Designing a minibinder against SecB

The surface covered by this 65-residue minibinder includes an exposed strand edge, a neighboring loop and two helices of SecB, a protein-export chaperone, here from Alphaproteobacteria. Nothing is measured in a lab: the structures and the effect of every change are computed predictions.

Target: MAEETGDNQQPQQPPQQNQQPQIRLNVQYVKDLSFEAPNAPEVFLKQNEQPKISISVDIDARRIEGNVFEVVLKLDVSAKRDDQPVFIVDLAYGAVCTMVNLPDEQIEPACLIEVPRMIFPFARRVIGDVTRDGGFPPLLLDPIDFVRLYQQNKQRQQATQQQQGEAEN

Starting binder: MKKKKDDEDYWHLRVELEEEDDGVYVTVTFQRGGEPIKEYEFYTKDNIYHVMDIFMEVAIDYLNQ

This is the structural model for those sequences.
Amino acid sequence: MAEETGDNQQPQQPPQQNQQPQIRLNVQYVKDLSFEAPNAPEVFLKQNEQPKISISVDIDARRIEGNVFEVVLKLDVSAKRDDQPVFIVDLAYGAVCTMVNLPDEQIEPACLIEVPRMIFPFARRVIGDVTRDGGFPPLLLDPIDFVRLYQQNKQRQQATQQQQGEAEN
Amino acid sequence: MKKKKDDEDYWHLRVELEEEDDGVYVTVTFQRGGEPIKEYEFYTKDNIYHVMDIFMEVAIDYLNQ
């Protein structure tokens, strides 16, 4: 039997795949990496004291063009014992990302939370690898604890609902 | 028209962690588009290896203001 007669111009719904907000990671890269063990080899002779750690985390986010951004996660680690350096790691780990269908008010959270969350596992590996290559036990920063973040967000929502209910009373 | 380019085109959040005997000393510095730095510090009974969890809590608290 031939095509349906009458109205052949039935509207087709557009594909829905690219209508959702999305963050695309276009490219990731080590922008800068340095490792120093300024007191090697003598530092390896004092293995009975654990060093104290200092970590600086910087997020630098900037618009490149339109909805394309660079987000740089800097992780600077200093390990010291008796005020003497054991090792120093400076990492700048960059990503170029495209904010597809993201409202303007969601760009800052995407840059400060979502993209850093996505790229941190790779930066974590770089730090572990470079400290191991430096002759130390690898420095393995913990992965993000999503259960902890879920529970904290749940508690935050409950506190907000209780405050709104009490204000209306 | 003068655009607030720095407010829409650049963000910087810095969290510094120093390991202590039973916790972490945290210093926070925020700069948005070259505006003045908001800076504060606090102590938390946490593990310095939870660095990104601490960072995320700071970022979320900032974004909820």

Each candidate is made from, and compared with, the current lead, initially the starting binder. Changed residues always belong to the binder, and the partners they contact belong to the target.

1. Q: In the binder's helix, M52 rests on target F120, and L63 on E108, P109 and I113. What do M52L and L63A do? A: The modelled interaction gets much weaker. L52 still meets F120, but A63 reaches only P109, the pose shifts, and hydrogen bonds to target D142 disappear. Lost nonpolar coverage is a plausible cause, though neither change is tested alone.

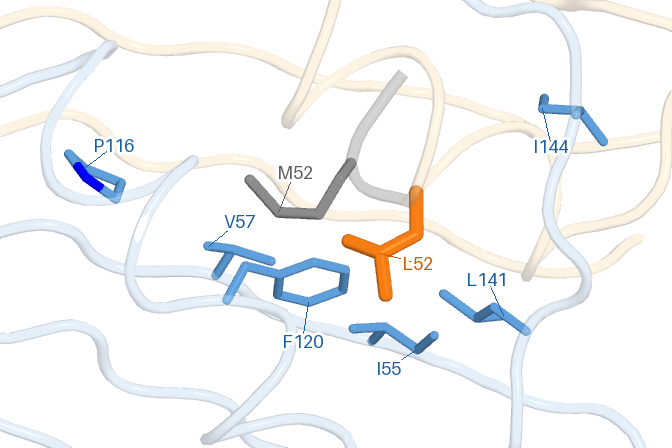
M52L near target F120, with the old side chain gray, the new one orange and target residues blue. Only one of the repeated predictions is pictured each time, with dashes for its possible hydrogen bonds; the description keeps to bonds found in a majority of the models.

2. Q: On the binder's strand, E16 grazes I55 and S56 and L17 pairs backbones with I55, while loop residue D21 forms a salt bridge with K52. How do E16P, L17V and D21S fare? A: They are predicted to destabilize the complex severely, leaving no reliable binding position. Proline lacks a backbone NH and may distort the strand, and serine removes the charge facing K52.

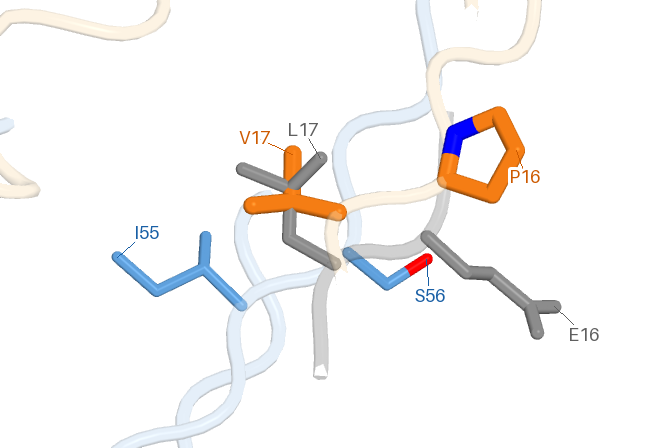
L17V and E16P beside target I55 and S56.

3. Q: Loop residue Y10 hydrogen-bonds to D60, and helix residue D53 bonds to the backbone of D145 despite their like charges. What follows from Y10W and D53E? A: Predicted stability is about the same, and the current lead stays. W10 lies against R62, and the longer E53 reaches R148 for a salt bridge. These gains may just offset the lost hydrogen bonds.

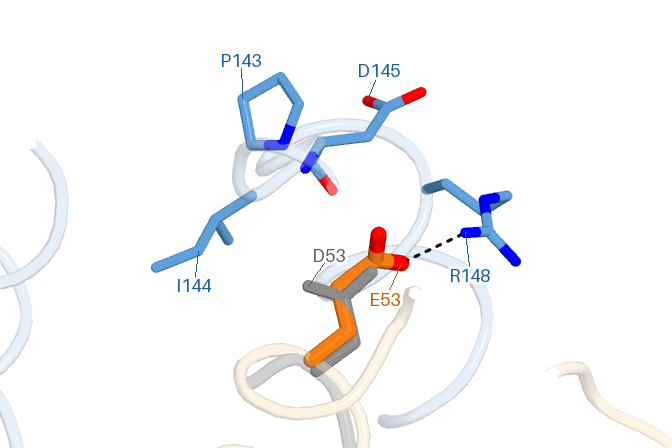
D53E near target D145 and R148.

4. Q: Loop residue D9 holds R63 through its backbone and a salt bridge, and strand residue E19 hydrogen-bonds to I53. What about D9F with E19K? A: The modelled interaction gets weaker. F9 only brushes A61 and R62. K19 keeps the backbone pairing but loses the additional bond to I53, and binder D21 lets go of K52. Removing acids near basic target residues probably costs attraction.

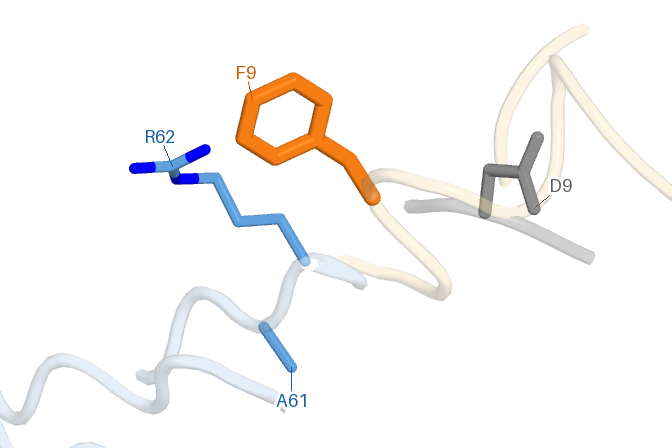
D9F near target A61 and R62, with the old binder laid onto the new pose.

5. Q: Loop residue W11 pairs backbones with A61 and contacts F69, I107, E108 and C111, while helix residue F55 covers V57 and I59. What happens with W11R and F55I? A: The predicted interaction hardly changes, so neither is kept. R11 retains the backbone bond and forms a salt bridge with E108, and I55 of the binder still meets target V57. The charge pair may compensate for lost packing.

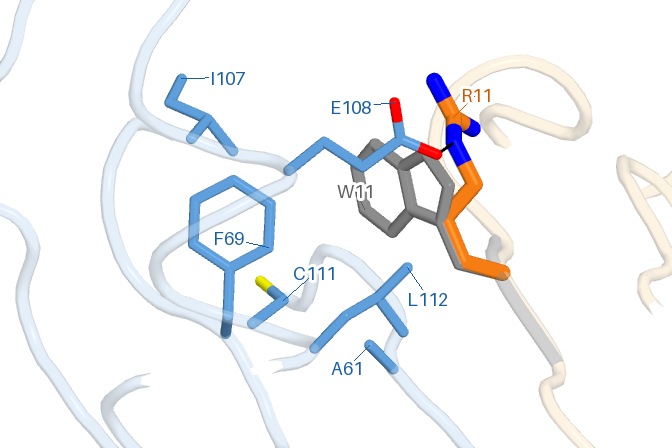
W11R among target F69, I107, E108 and C111.

6. Q: Loop residue Y49 lies against L139, L141 and D142, L63 covers E108, P109 and I113, and N64 skims R156. How do Y49F, L63K and N64S compare? A: This candidate is predicted to destabilize the complex. F49 keeps a backbone bond to D142 and packs against I53 and L139, but K63 leaves its patch and S64 has no lasting partner. A charged lysine probably suits that largely nonpolar patch poorly.

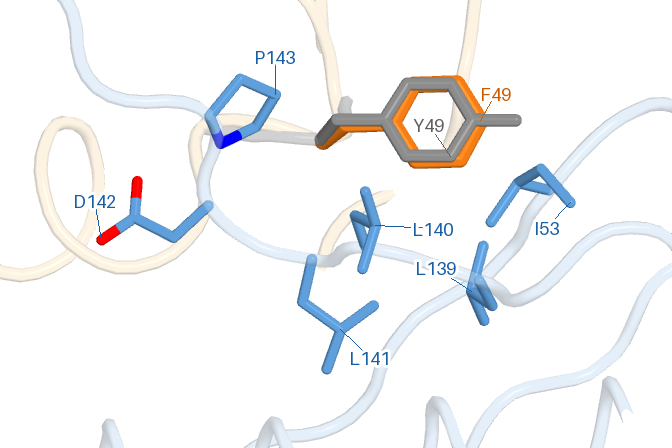
Y49F beside target I53, L139 and D142.

7. Q: Strand residue R14 bonds to S56 and forms a salt bridge with D58, and loop residue D46 forms one with R148. What do R14M and D46N bring? A: A much weaker modelled interaction results. M14 still leans on D58 and N46 grazes R148, but both are neutral. Losing both charge pairs is the likely cause.

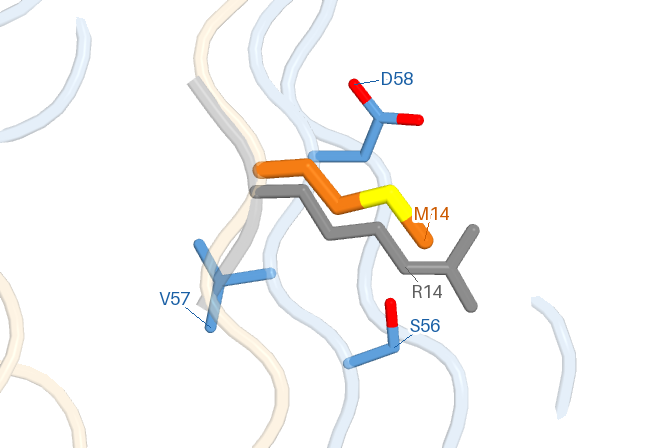
R14M over target S56 and D58.

8. Q: E16 sits loosely by I55 and S56, and D53 bonds to the backbone of D145. What is the effect of E16I and D53Y? A: The pair is predicted to destabilize the complex greatly. I16 remains marginal, Y53 finds no stable partner, and binder E57 loses its salt bridge with R148. The bulky ring may fit badly here and disturb the neighboring helix contacts.

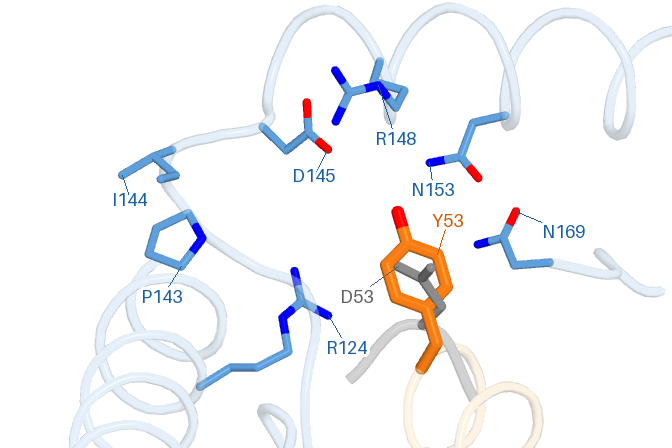
D53Y near target I144, D145 and R148.

9. Q: Strand residue E18 brushes I53 and S54, D21 pairs with K52, and loop residue I48 lies across I53, S54 and I55. What comes of E18D, D21N and I48L? A: The modelled interaction gets far weaker, with no dependable placement of the binder. As in candidate 2, the charge at 21 is gone, which hints that it matters, but there are no contacts to confirm this.

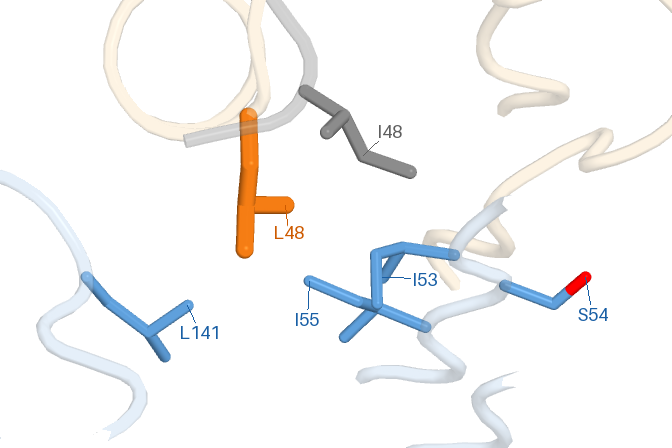
I48L by target I53, S54 and I55, with the variant laid onto the earlier pose.

10. Q: Strand residue L13 pairs backbones with I59, and helix residue V51 contacts I55 and L141. How do L13P and V51I turn out? A: A large destabilization is predicted. I51 adds contact with V57 and P13 meets L112, but the backbone bond to I59 is lost. Proline probably interrupts the strand pairing, outweighing any extra packing.

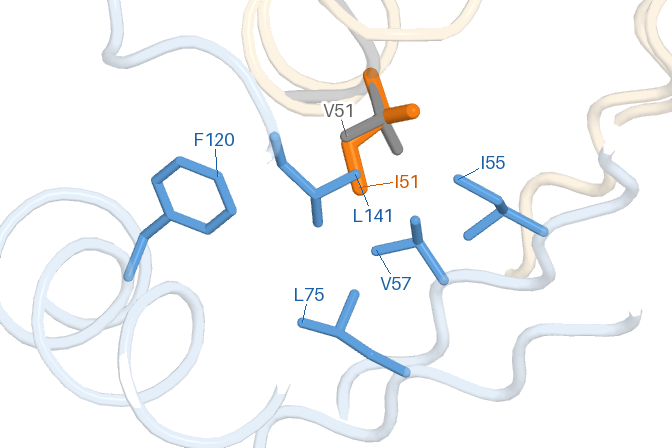
V51I among target I55, V57 and L141.

11. Q: Y10 bonds to D60, helix residue Y62 bonds to E108 and touches L112, and L63 covers E108, P109 and I113. What do Y10F, Y62F and L63Q do? A: They leave the modelled interaction essentially level, and the current lead stands. F10 moves to R62, F62 only skims E108, and Q63 still covers P109 and I113. Both hydroxyls seem dispensable, and neutral glutamine appears long enough to stand in for leucine.

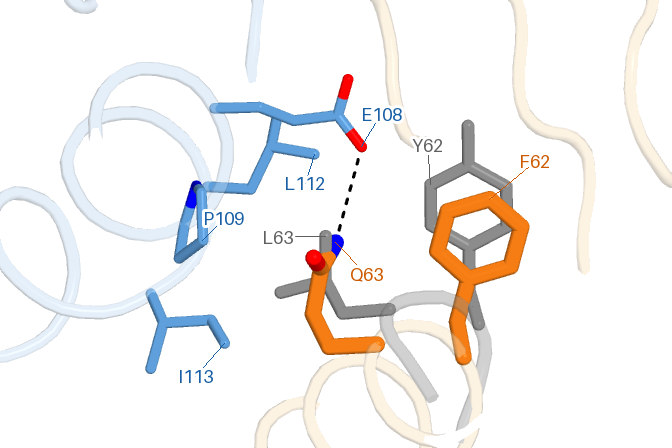
L63Q and Y62F facing target E108, P109, L112 and I113.

12. Q: Strand residue H12 rests on D58 and D60, L63 sits on the target helix around P109, and N64 skims R156. What follows from H12R, L63F and N64S? A: They are predicted to stabilize the complex, and this becomes the current lead. R12 forms salt bridges with both aspartates, F63 adds L112 to leucine's contacts, and S64 stays marginal. Charge matching and broader packing may both contribute.

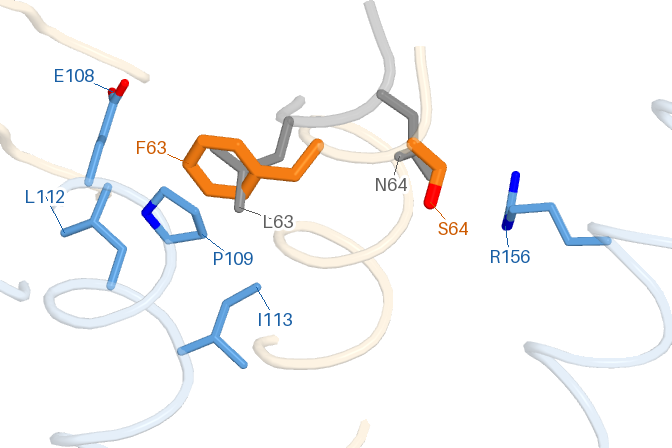
L63F and N64S near target P109, L112, I113 and R156.

13. Q: L17 pairs backbones with I55, and loop residue H50 bonds to and presses against D142. What about L17A with H50S? A: The modelled interaction gets stronger, so both changes carry forward. A17 and S50 each keep the hydrogen bond with a smaller side chain. Reduced crowding is possible, but the contacts do not explain the gain.

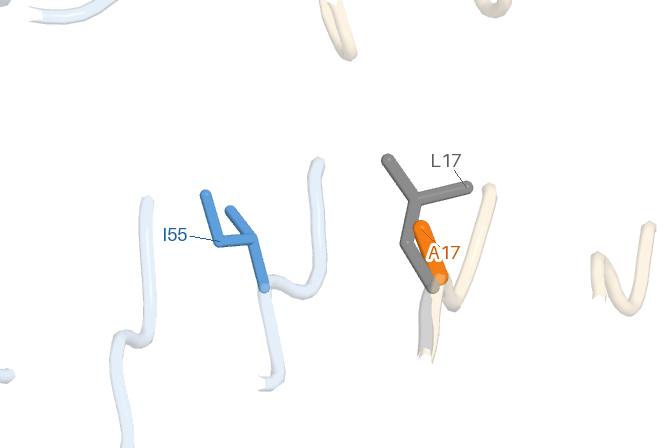
L17A opposite target I55.

14. Q: In the binder's opening loop, K4 has no regular partner and E8's backbone bonds to R63, while helix residue D61 forms a salt bridge with R156. How do K4Y, E8P and D61E fare? A: Predicted stability barely moves, and none is retained. Y4 reaches R62, P8 loses contact, and E61 only grazes R156. These peripheral contacts may count for little, or may cancel.

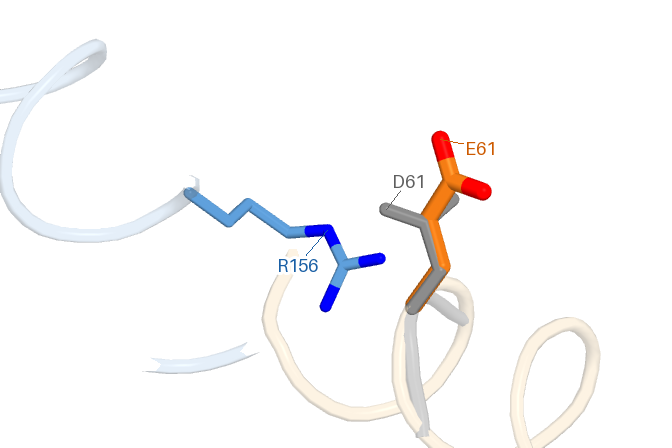
D61E near target R156.

15. Q: R14 pairs with D58, V51 covers I55 and V57, and helix residue E57 engages R148, L149 and Q152. What happens with R14H, V51P and E57K? A: The modelled interaction weakens sharply. H14 trades a salt bridge for a hydrogen bond, P51 contacts I55 and L141, and K57 puts a positive charge beside R148. Repulsion there is a likely contributor, and proline may also strain the helix.

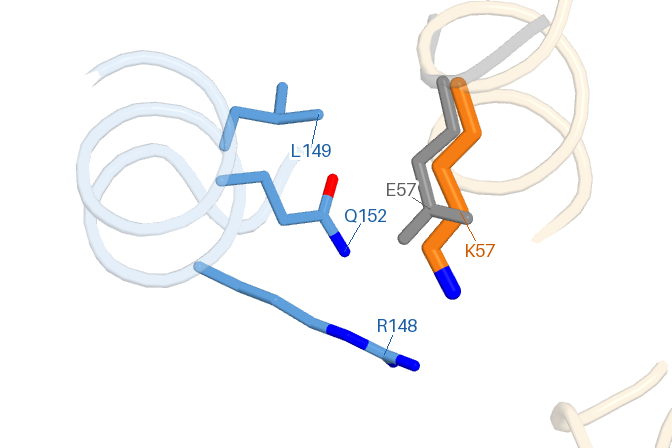
E57K beside target R148, L149 and Q152.

16. Q: Loop residue D7 has no lasting partner, W11 pairs with A61 and spreads over F69, I107, E108, C111 and L112, and D53 contacts I144 and D145. What do D7P, W11V and D53T do? A: Together they are predicted to stabilize the complex and become the current lead. The loop rearranges: P7 settles against A61, R62, R63 and F69, V11's backbone bonds to E108, and binder Y10 reaches I107. T53 keeps the bond to D145's backbone. Both the reseated loop and the removal of a like charge could help.

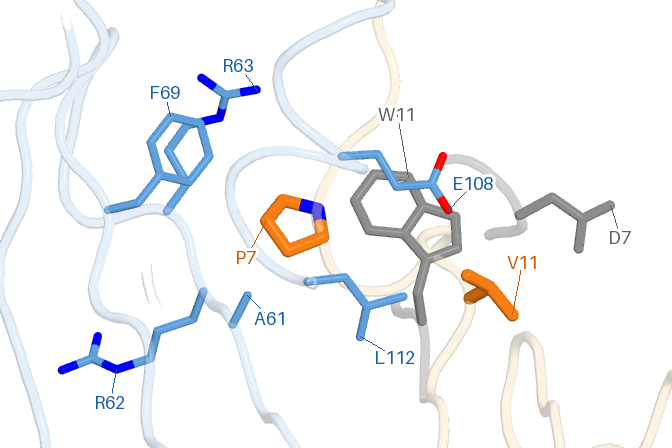
W11V and D7P near target R63, F69 and E108, with the old binder laid onto the new pose.

17. Q: On the strand, L13 touches L112 and V15 pairs backbones with V57. What is the effect of L13A and V15L? A: The modelled interaction is about as strong as before, so the current lead holds. A13 still meets L112 and pairs with I59, while L15 keeps its backbone bond and adds packing on V57. Side-chain size seems negotiable here if the strand stays paired.

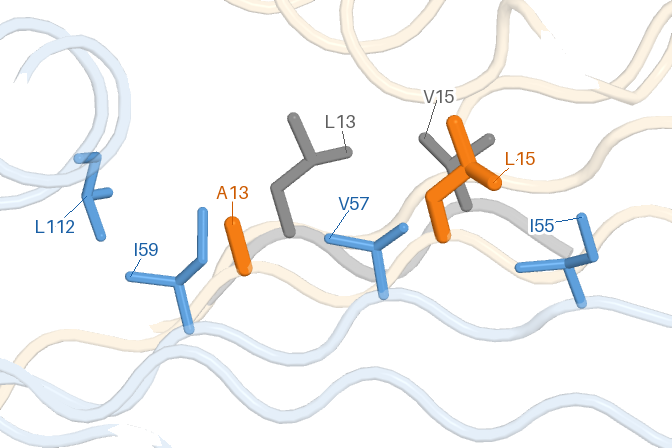
L13A and V15L near target V57, I59 and L112.

18. Q: V11's backbone bonds to E108, A17 pairs with I55, and F63 covers E108, P109, L112 and I113. How do V11N, A17G and F63L compare? A: This candidate is predicted to destabilize the complex. N11 pairs with A61 instead, binder P7 loses R62 and R63, and L63 no longer reaches L112. G17 keeps its bond but may loosen the strand. Any of the three could be responsible.

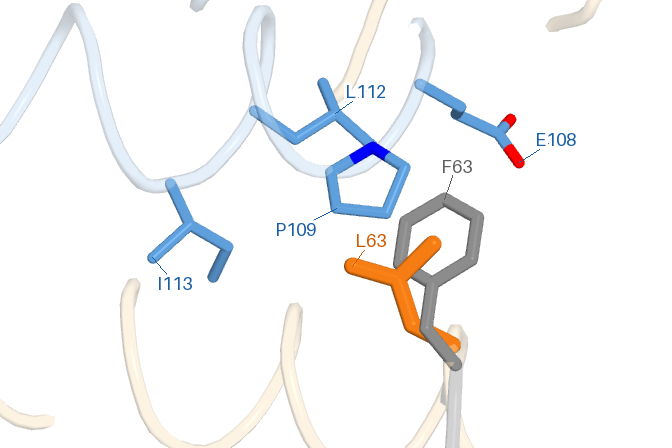
F63L against target E108, P109, L112 and I113.

The best design is candidate 16, which carries D7P, W11V, H12R, L17A, H50S, D53T, L63F and N64S. Its interface is confidently modelled, and its predicted interaction is far stronger than the starting binder's.

Final binder: MKKKKDPEDYVRLRVEAEEEDDGVYVTVTFQRGGEPIKEYEFYTKDNIYSVMTIFMEVAIDYFSQ

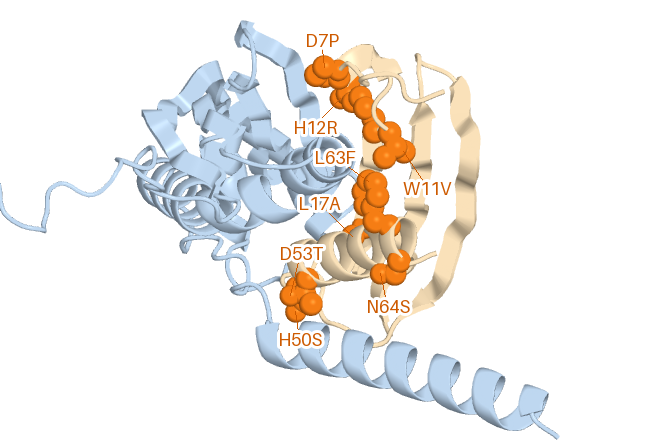
The final complex, with the target pale blue, the binder pale orange and side chains that differ from the start as orange spheres.

Changes always come in groups here, so advice on single positions is inference. The predictions favor an unbroken binder strand pairing with target I53, I55, V57 and I59, without proline at binder 13 or 16. Alanine suffices at 17. They favor basic residues at binder 12 and 14 facing target D58 and D60, and acids at 21 facing K52 and at 46 and 57 facing R148.

The predictions also favor nonpolar side chains at binder 48, 49, 51, 52, 55 and 56, covering target I55, V57, I113, F120 and L141, and phenylalanine at 63 over P109, L112 and I113. Small polar residues suit binder 50 and 53, bonding to target D142 and the backbone of D145, while proline at 7 with valine at 11 accompanies a loop seated near target F69 and E108. They disfavor combinations that remove the charge pairs along the strand or at R148, or that put lysine at 57, tyrosine at 53, or alanine or lysine at 63.